Side-chain swaps in a minibinder against PTS sugar transporter subunit IIA

The target was PTS sugar transporter subunit IIA from Lactobacillus.

Target sequence: MTQLAGESAFCQQILQQMTLQPIGSQGMDMNAVLSAIVTAVPDEYVKDRLEVAQRLKKRLDLAPLGLPGSHLALLHTRTRAVSKCFFAIYDLAEPIAMTAMDQSKIMVKRQLLLLAPEDLPEASANVLGMISSFLVMSDQTLQLFESGNCQEIAAAIAQQYLGQVTQRLNQARGQS

Starting binder sequence: MKTFKQLKDFTDFLVEEYVDKDKELPSVEEVIELAKKKAPEQEPFDIVKVVVTLRVARKKKEEQ

Here is the predicted structure of the unmutated complex.
Amino acid sequence: MTQLAGESAFCQQILQQMTLQPIGSQGMDMNAVLSAIVTAVPDEYVKDRLEVAQRLKKRLDLAPLGLPGSHLALLHTRTRAVSKCFFAIYDLAEPIAMTAMDQSKIMVKRQLLLLAPEDLPEASANVLGMISSFLVMSDQTLQLFESGNCQEIAAAIAQQYLGQVTQRLNQARGQS
Amino acid sequence: MKTFKQLKDFTDFLVEEYVDKDKELPSVEEVIELAKKKAPEQEPFDIVKVVVTLRVARKKKEEQ
């Protein structure tokens, strides 16, 4: 009961915070876009902006972040340099070539950003795990993140969370 | 019990256990539960890369 209350509160908080906005990318590579993205994050979410940028750059350098068969890429880090969770979506003014997770080349048009503090409560982690699951659940959910507006994406996430809660409650009744 | 400190090693383990052996891929929920047990230091959003890598590996094998 307390776990579900914490999850519901965080889910509401992150969906109310979630933003979708254009970001300049003309003449830029992904490292330059990354820098612009970190600059655009409001001060209340970041304790050390340079550290956040460095961590995101390290993830970009270590492994491809593009989602195959799409125009999406995912940037994320969990660090003490983040004050509280920040979920944002950026529409790139110009598409940028990027290597996808299957080593194919894609043109990224939309960048997803997730920042998380190091001391992330389990309830928050469960909700972020649900959002991750939803992103890759089907071609339809991937397409929603790729082309939906902020309200459509937030509403779909809320409905997915509600469905998962219902399923967990039904399983508890079936077992007891 | 074998655990993995790096996401790549955990992902490679799953590719070996499911794709290489022609098993039905685990659901996203099953991947999350496996990661809690076998790769506890990974971040929640790392699961996206694991799931995508499994699906890509399955598709490539089916296209051979």

All structures and outcomes here came from computation, and no affinity was measured.

The first mutant, T53N, likely made the binder neither tighter nor looser than the starting design. Thr53, in the binder's third helix, had no steady contact with the target, and asparagine only grazed target Met101. This small polar residue seemed too peripheral to matter, and the swap was not kept.

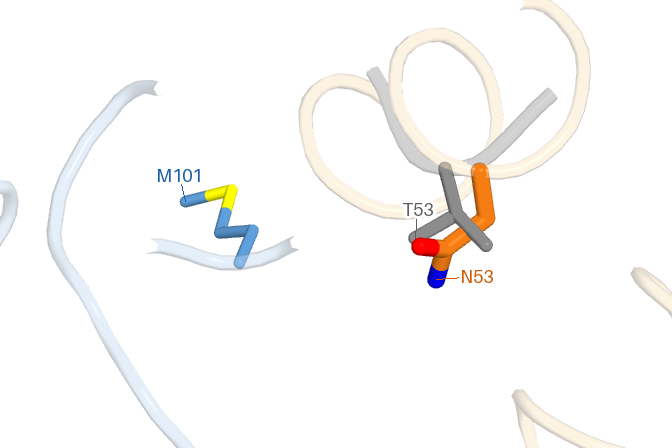
T53N beside target Met101, with the old side chain in gray, the new one in orange and target residues in blue. Dashes in these pictures mark polar contacts in a single prediction; the discussion ignores those that don't recur across predictions.

When K49Y was made, the binder was predicted to bind far better than the starting design. Lys49, also in the third helix, had rested against target Met101, whereas tyrosine only brushed target Arg59, Ala63 and Met101. Elsewhere, binder Phe4 settled onto target Arg59, Leu62 and Ala63, while binder Glu43 lost its salt bridge to Arg59 and its hydrogen bonds to target His76 and Arg78. The ring's own light contacts hardly explained the gain, so it may have helped indirectly, by seating the first helix. This became the best design so far.

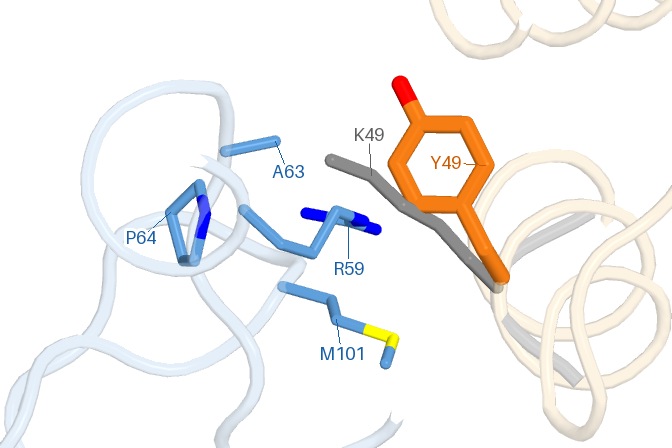
K49Y with target Arg59, Ala63, Pro64 and Met101.

The predicted effect of F45V, judged against the best design so far, was a large reduction in binding. Phe45, in the loop before the binder's third helix, had lain against target Leu74, His76, Leu112 and Leu114, a mostly hydrophobic patch on the target's strands. The shorter valine no longer reached Leu112, and the backbone hydrogen bond to His76 disappeared. Poorer filling of the patch may have contributed, though contacts outside it shifted too.

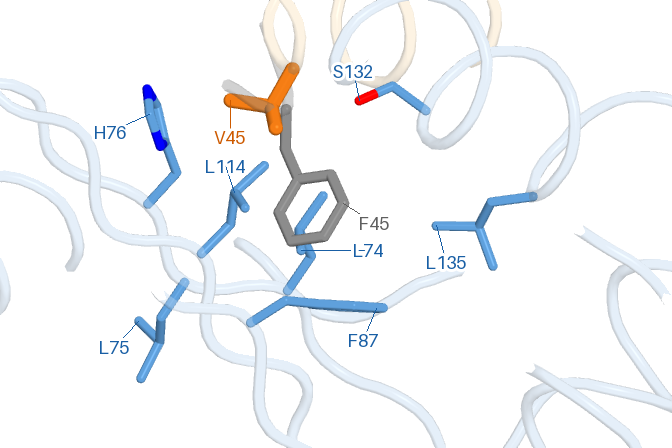
F45V with target Leu74, His76, Leu114 and their neighbors.

Once V56R was in the sequence, computed affinity was much lower. Val56, in the binder's third helix, had sat against target Asp102. Arginine kept that contact and added packing and a hydrogen bond to the backbone at target Pro68, but formed no salt bridge with the aspartate. The added contacts did not explain the loss, although a long, charged side chain may be costly to accommodate here.

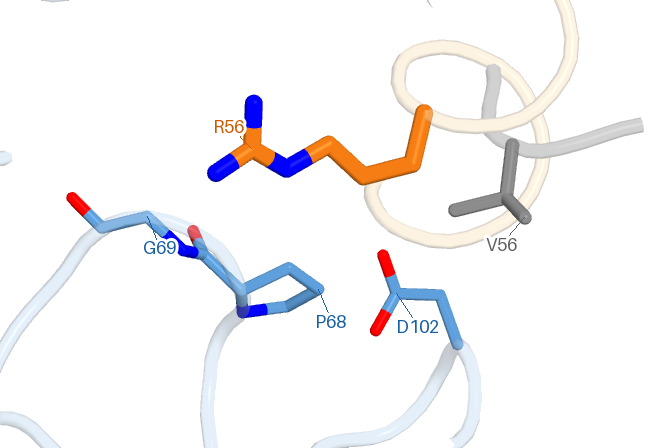
V56R with target Pro68, Gly69 and Asp102.

The binder with V56K was predicted to fall far short of the best design so far. Lysine touched target Asp102, as valine had, but hydrogen-bonded to its backbone without pairing with its charge. As with arginine, placing a positive residue near an acidic one did not produce a salt bridge. Val56 stayed.

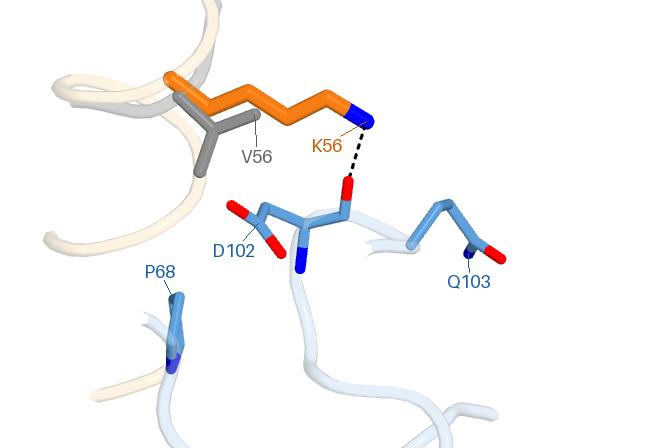
V56K with target Pro68, Asp102 and Gln103.

I32R likely made the binder tighter than the best design so far. Ile32, in the binder's second helix, had barely reached target Gly129 and Ser133. Arginine lay along target Gly129 and Met130 and hydrogen-bonded to the backbone of target Asn126, while binder Val28 gained contact with target Val136. A long side chain with a polar tip seemed to suit this helical surface. The design carrying K49Y/I32R became the best design so far.

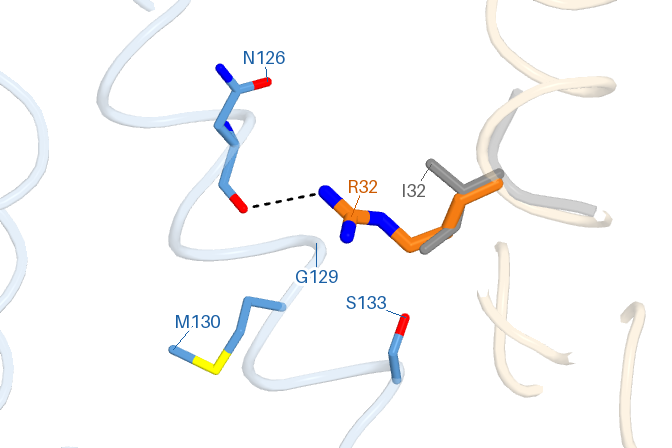
I32R with target Asn126, Gly129, Met130 and Ser133.

With F45L, the binder was expected to bind worse. In the updated design, binder Phe45 had touched target Leu74, His76, Leu112, Leu114, Ser132 and Leu135, and its backbone had hydrogen-bonded to Ser132. Leucine lost Leu112, Leu135 and that bond. Binder Val48 picked up Leu135, but apparently this did not compensate, and the phenylalanine stayed.

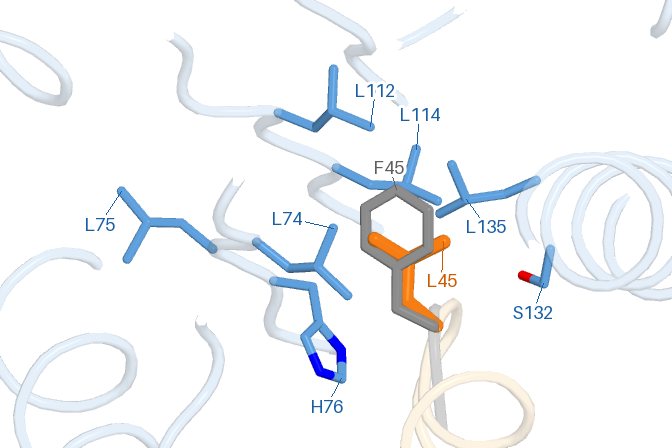
F45L with target Leu74, His76, Leu112, Leu114, Ser132 and Leu135.

The computed effect of Y49L on binding was a large reduction. In place of tyrosine's light touches, leucine packed against target Leu65, Leu67, Leu74 and Met101, which looked like a good hydrophobic match. However, binder Phe4 left target Arg59, and binder Arg32 lost its bond to target Asn126. Tyr49 may therefore have mattered for how the whole binder sat, which closer local packing could not replace.

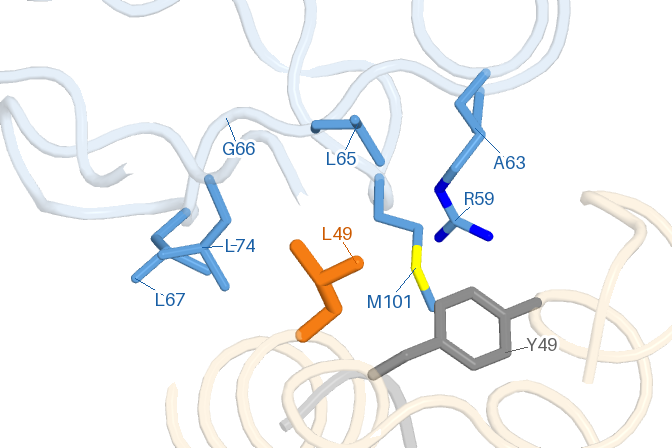
Y49L with target Arg59, Ala63, Leu65, Leu67, Leu74 and Met101.

Once F45T was in place, predicted affinity was essentially unchanged. Of the target residues that binder Phe45 had touched, threonine kept only Leu74 and His76. Neighboring binder Pro44 gained contact with target Leu128 and took over the backbone hydrogen bond to target Ser132. That rearrangement may have compensated, but the result showed that lost packing alone could not account for the outcomes at position 45. The swap was not adopted.

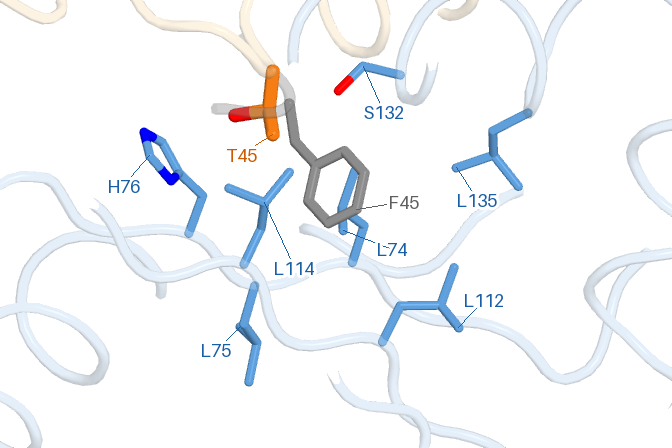
F45T with target Leu74, His76 and the surrounding residues.

The binder with E43Y matched the best design so far in predicted binding. Glu43, in the binder's loop, had formed a salt bridge with target Arg55, hydrogen-bonded to target His76 and packed against target Thr77 and Arg78. Tyrosine instead reached target Ala125 and hydrogen-bonded to target Asn126, with its backbone bonding to Arg78. Binder Phe4 lost its packing, while binder Leu7 and Lys36 found new partners. One set of contacts seemed to have been traded for a comparable one, and Glu43 was retained.

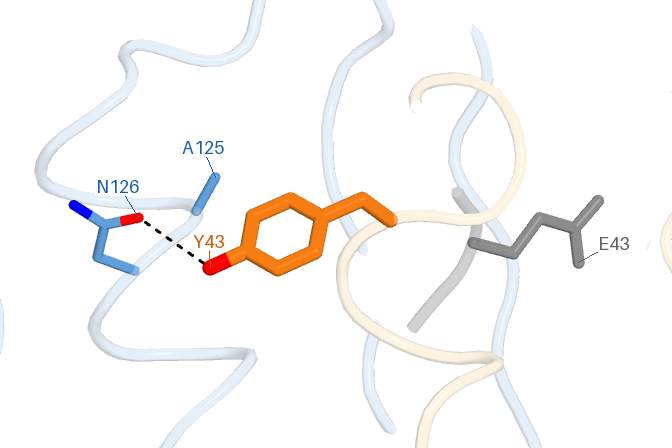
E43Y with target Ala125 and Asn126, the old binder overlaid on the new pose.

R32Q likely left the binder neither tighter nor looser. Glutamine gave up arginine's contacts with target Asn126, Gly129 and Met130 and hydrogen-bonded to target Ser133 instead. This suggested that binder position 32 benefited from a polar group able to reach the target helix, with no need for a positive charge. Arg32 remained.

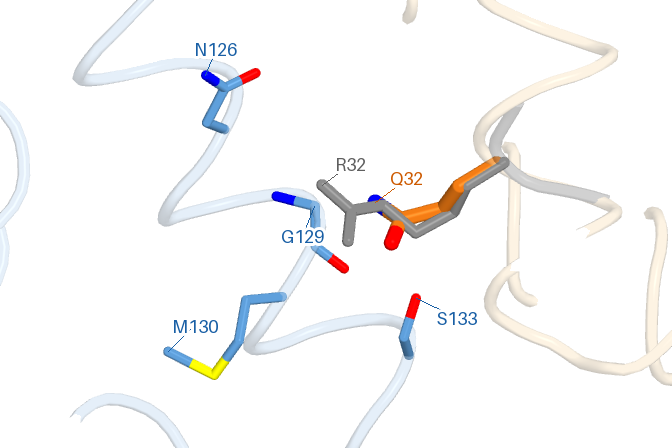
R32Q with target Asn126, Gly129, Met130 and Ser133.

When F4N was made, the binder was predicted to bind much worse. Phe4, in the binder's first helix, had covered target Arg59, Leu62 and Ala63. Asparagine still touched Leu62 and hydrogen-bonded to Arg59, but lost Ala63, and contacts in the binder's loop shifted. An exposed hydrogen bond, which must compete with water, was probably a poor substitute for the ring's broad nonpolar face.

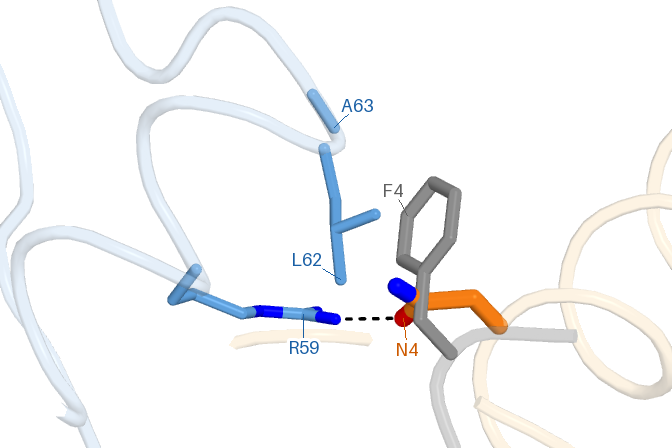
F4N with target Arg59, Leu62 and Ala63.

The predicted effect of V56K, now tried in the design containing Arg32, was a reduction in binding. Lysine again added a hydrogen bond to the backbone of target Asp102 to the packing that valine had provided, and again made no salt bridge. The penalty was smaller than before, but pointed to the same preference for a compact, uncharged residue.

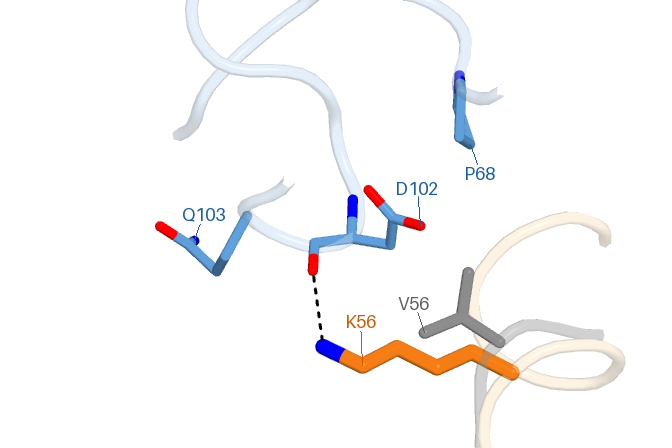
V56K with target Pro68, Asp102 and Gln103.

Once I47M was introduced, modelled affinity was lower. Ile47, in the binder's third helix, had only skimmed target Ser133, and methionine only skimmed target Ser132. These faint contacts explained little. Binder Phe4 also lost its hold on target Arg59, Leu62 and Ala63, so the flexible methionine may have altered how the binder sat, although E43Y had lost the same packing without a net penalty.

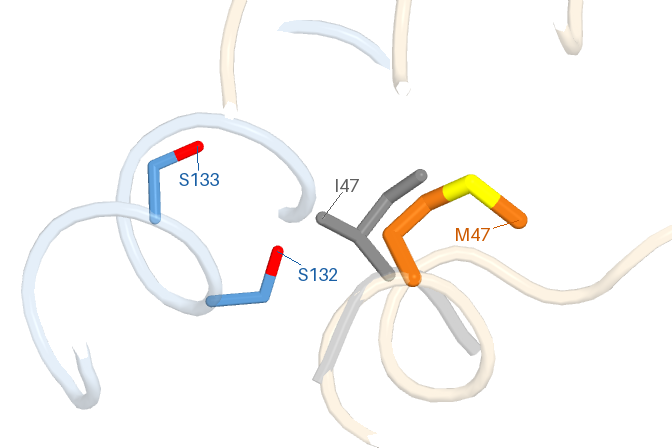
I47M with target Ser132 and Ser133.

The binder with F45I was computed to underperform the best design so far by a wide margin. Isoleucine kept target Leu74, His76 and Leu114 but lost phenylalanine's contacts with target Leu112, Ser132 and Leu135, and binder Glu43 lost its salt bridge. Threonine had shed all of these too without penalty, so they were not a sufficient explanation. One difference was that binder Pro44 did not take over the bond to Ser132 here.

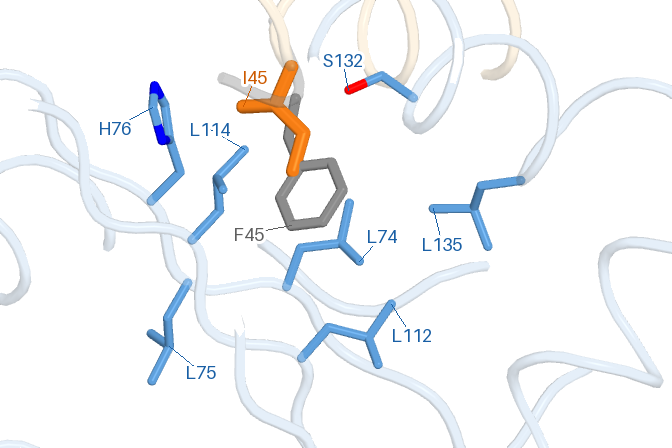
F45I with target Leu74, His76, Leu112, Leu114, Ser132 and Leu135.

F4G likely made the binder looser. With no side chain, binder position 4 lost target Arg59 and Ala63 and barely met target Leu62. This supported the inference that the ring's packing was useful, though the contacts did not show why glycine cost less than asparagine.

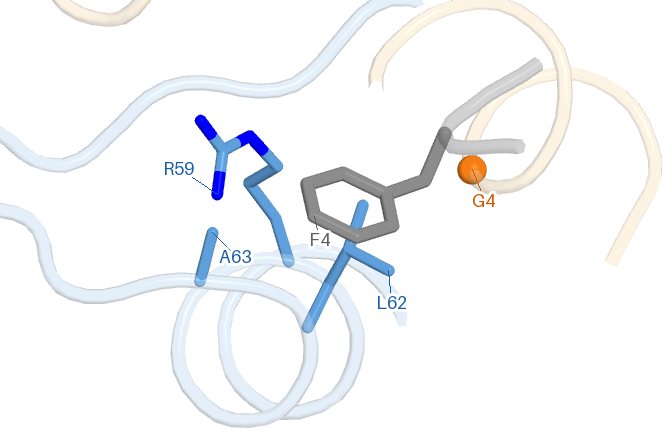
F4G with target Arg59, Leu62 and Ala63.

With R55Q, the binder was expected to bind less well. The binder's Arg55, in its third helix, had hydrogen-bonded to the backbone of target Val136, which glutamine merely grazed. The shorter side chain probably could not span the gap. Binder Glu43 also lost its salt bridge to the target's own Arg55, and the swap was dropped.

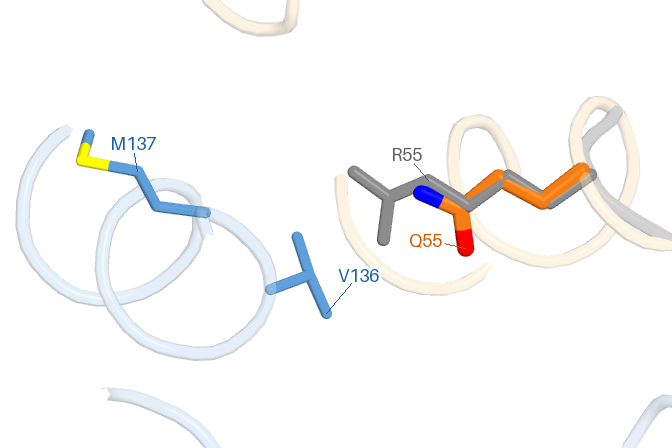
R55Q with target Val136 and Met137.

The computed effect of E43Q was a reduction in binding. Glutamine resembles glutamate in shape but lacks its charge. It packed against target Arg78 and bonded to that residue's backbone, but lost the salt bridge to target Arg55 and the hydrogen bond to target His76. The charge seemed useful beside these arginines unless, as with tyrosine, a different set of contacts replaced it.

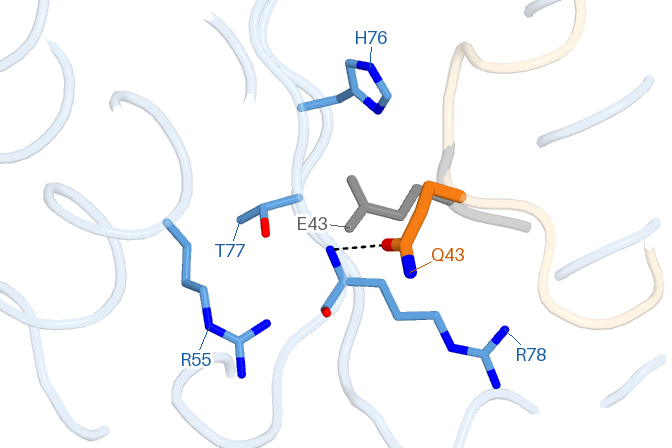
E43Q with target Arg55, His76, Thr77 and Arg78.

The best design overall carried K49Y/I32R. It was predicted to bind far better than the starting design, and its modelled interface was a confident one.

Final binder sequence: MKTFKQLKDFTDFLVEEYVDKDKELPSVEEVRELAKKKAPEQEPFDIVYVVVTLRVARKKKEEQ

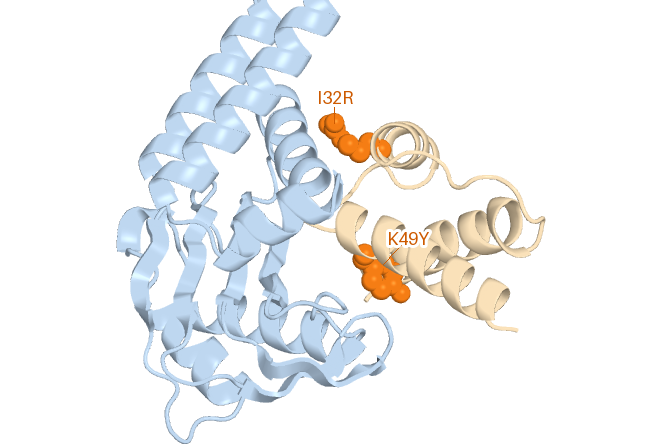
The final complex, with the target in pale blue, the binder in pale orange and the side chains changed from the start as orange spheres.

For this target, the predictions favored aromatic side chains at three binder positions. Phe4 covered target Arg59, Leu62 and Ala63, and Tyr49 seemed to help position the binder despite its light contacts. Phe45 filled the patch around target Leu74, His76, Leu112, Leu114 and Leu135, where threonine was the only replacement tried that was tolerated.

Around these rings, the predictions favored polar side chains with enough reach: arginine or glutamine at binder position 32 for the target helix running through Asn126 and Ser133, and arginine at binder position 55 for the backbone of target Val136. At binder position 43, they favored glutamate facing target Arg55 and His76, or tyrosine in a different arrangement. Compact valine suited binder position 56, beside target Asp102. Binder Val28, Val48, Val51 and Val52 added nonpolar packing around target Val136, Leu74, Pro68 and Met101, but were never varied.

The predictions argued against valine, leucine or isoleucine at binder position 45, lysine or leucine at 49, asparagine or glycine at 4, glutamine at 43 or 55, methionine at 47, and long positive side chains at 56. Extra contacts at the swapped residue did not by themselves signal better predicted binding, so each swap had to be judged across the whole interface.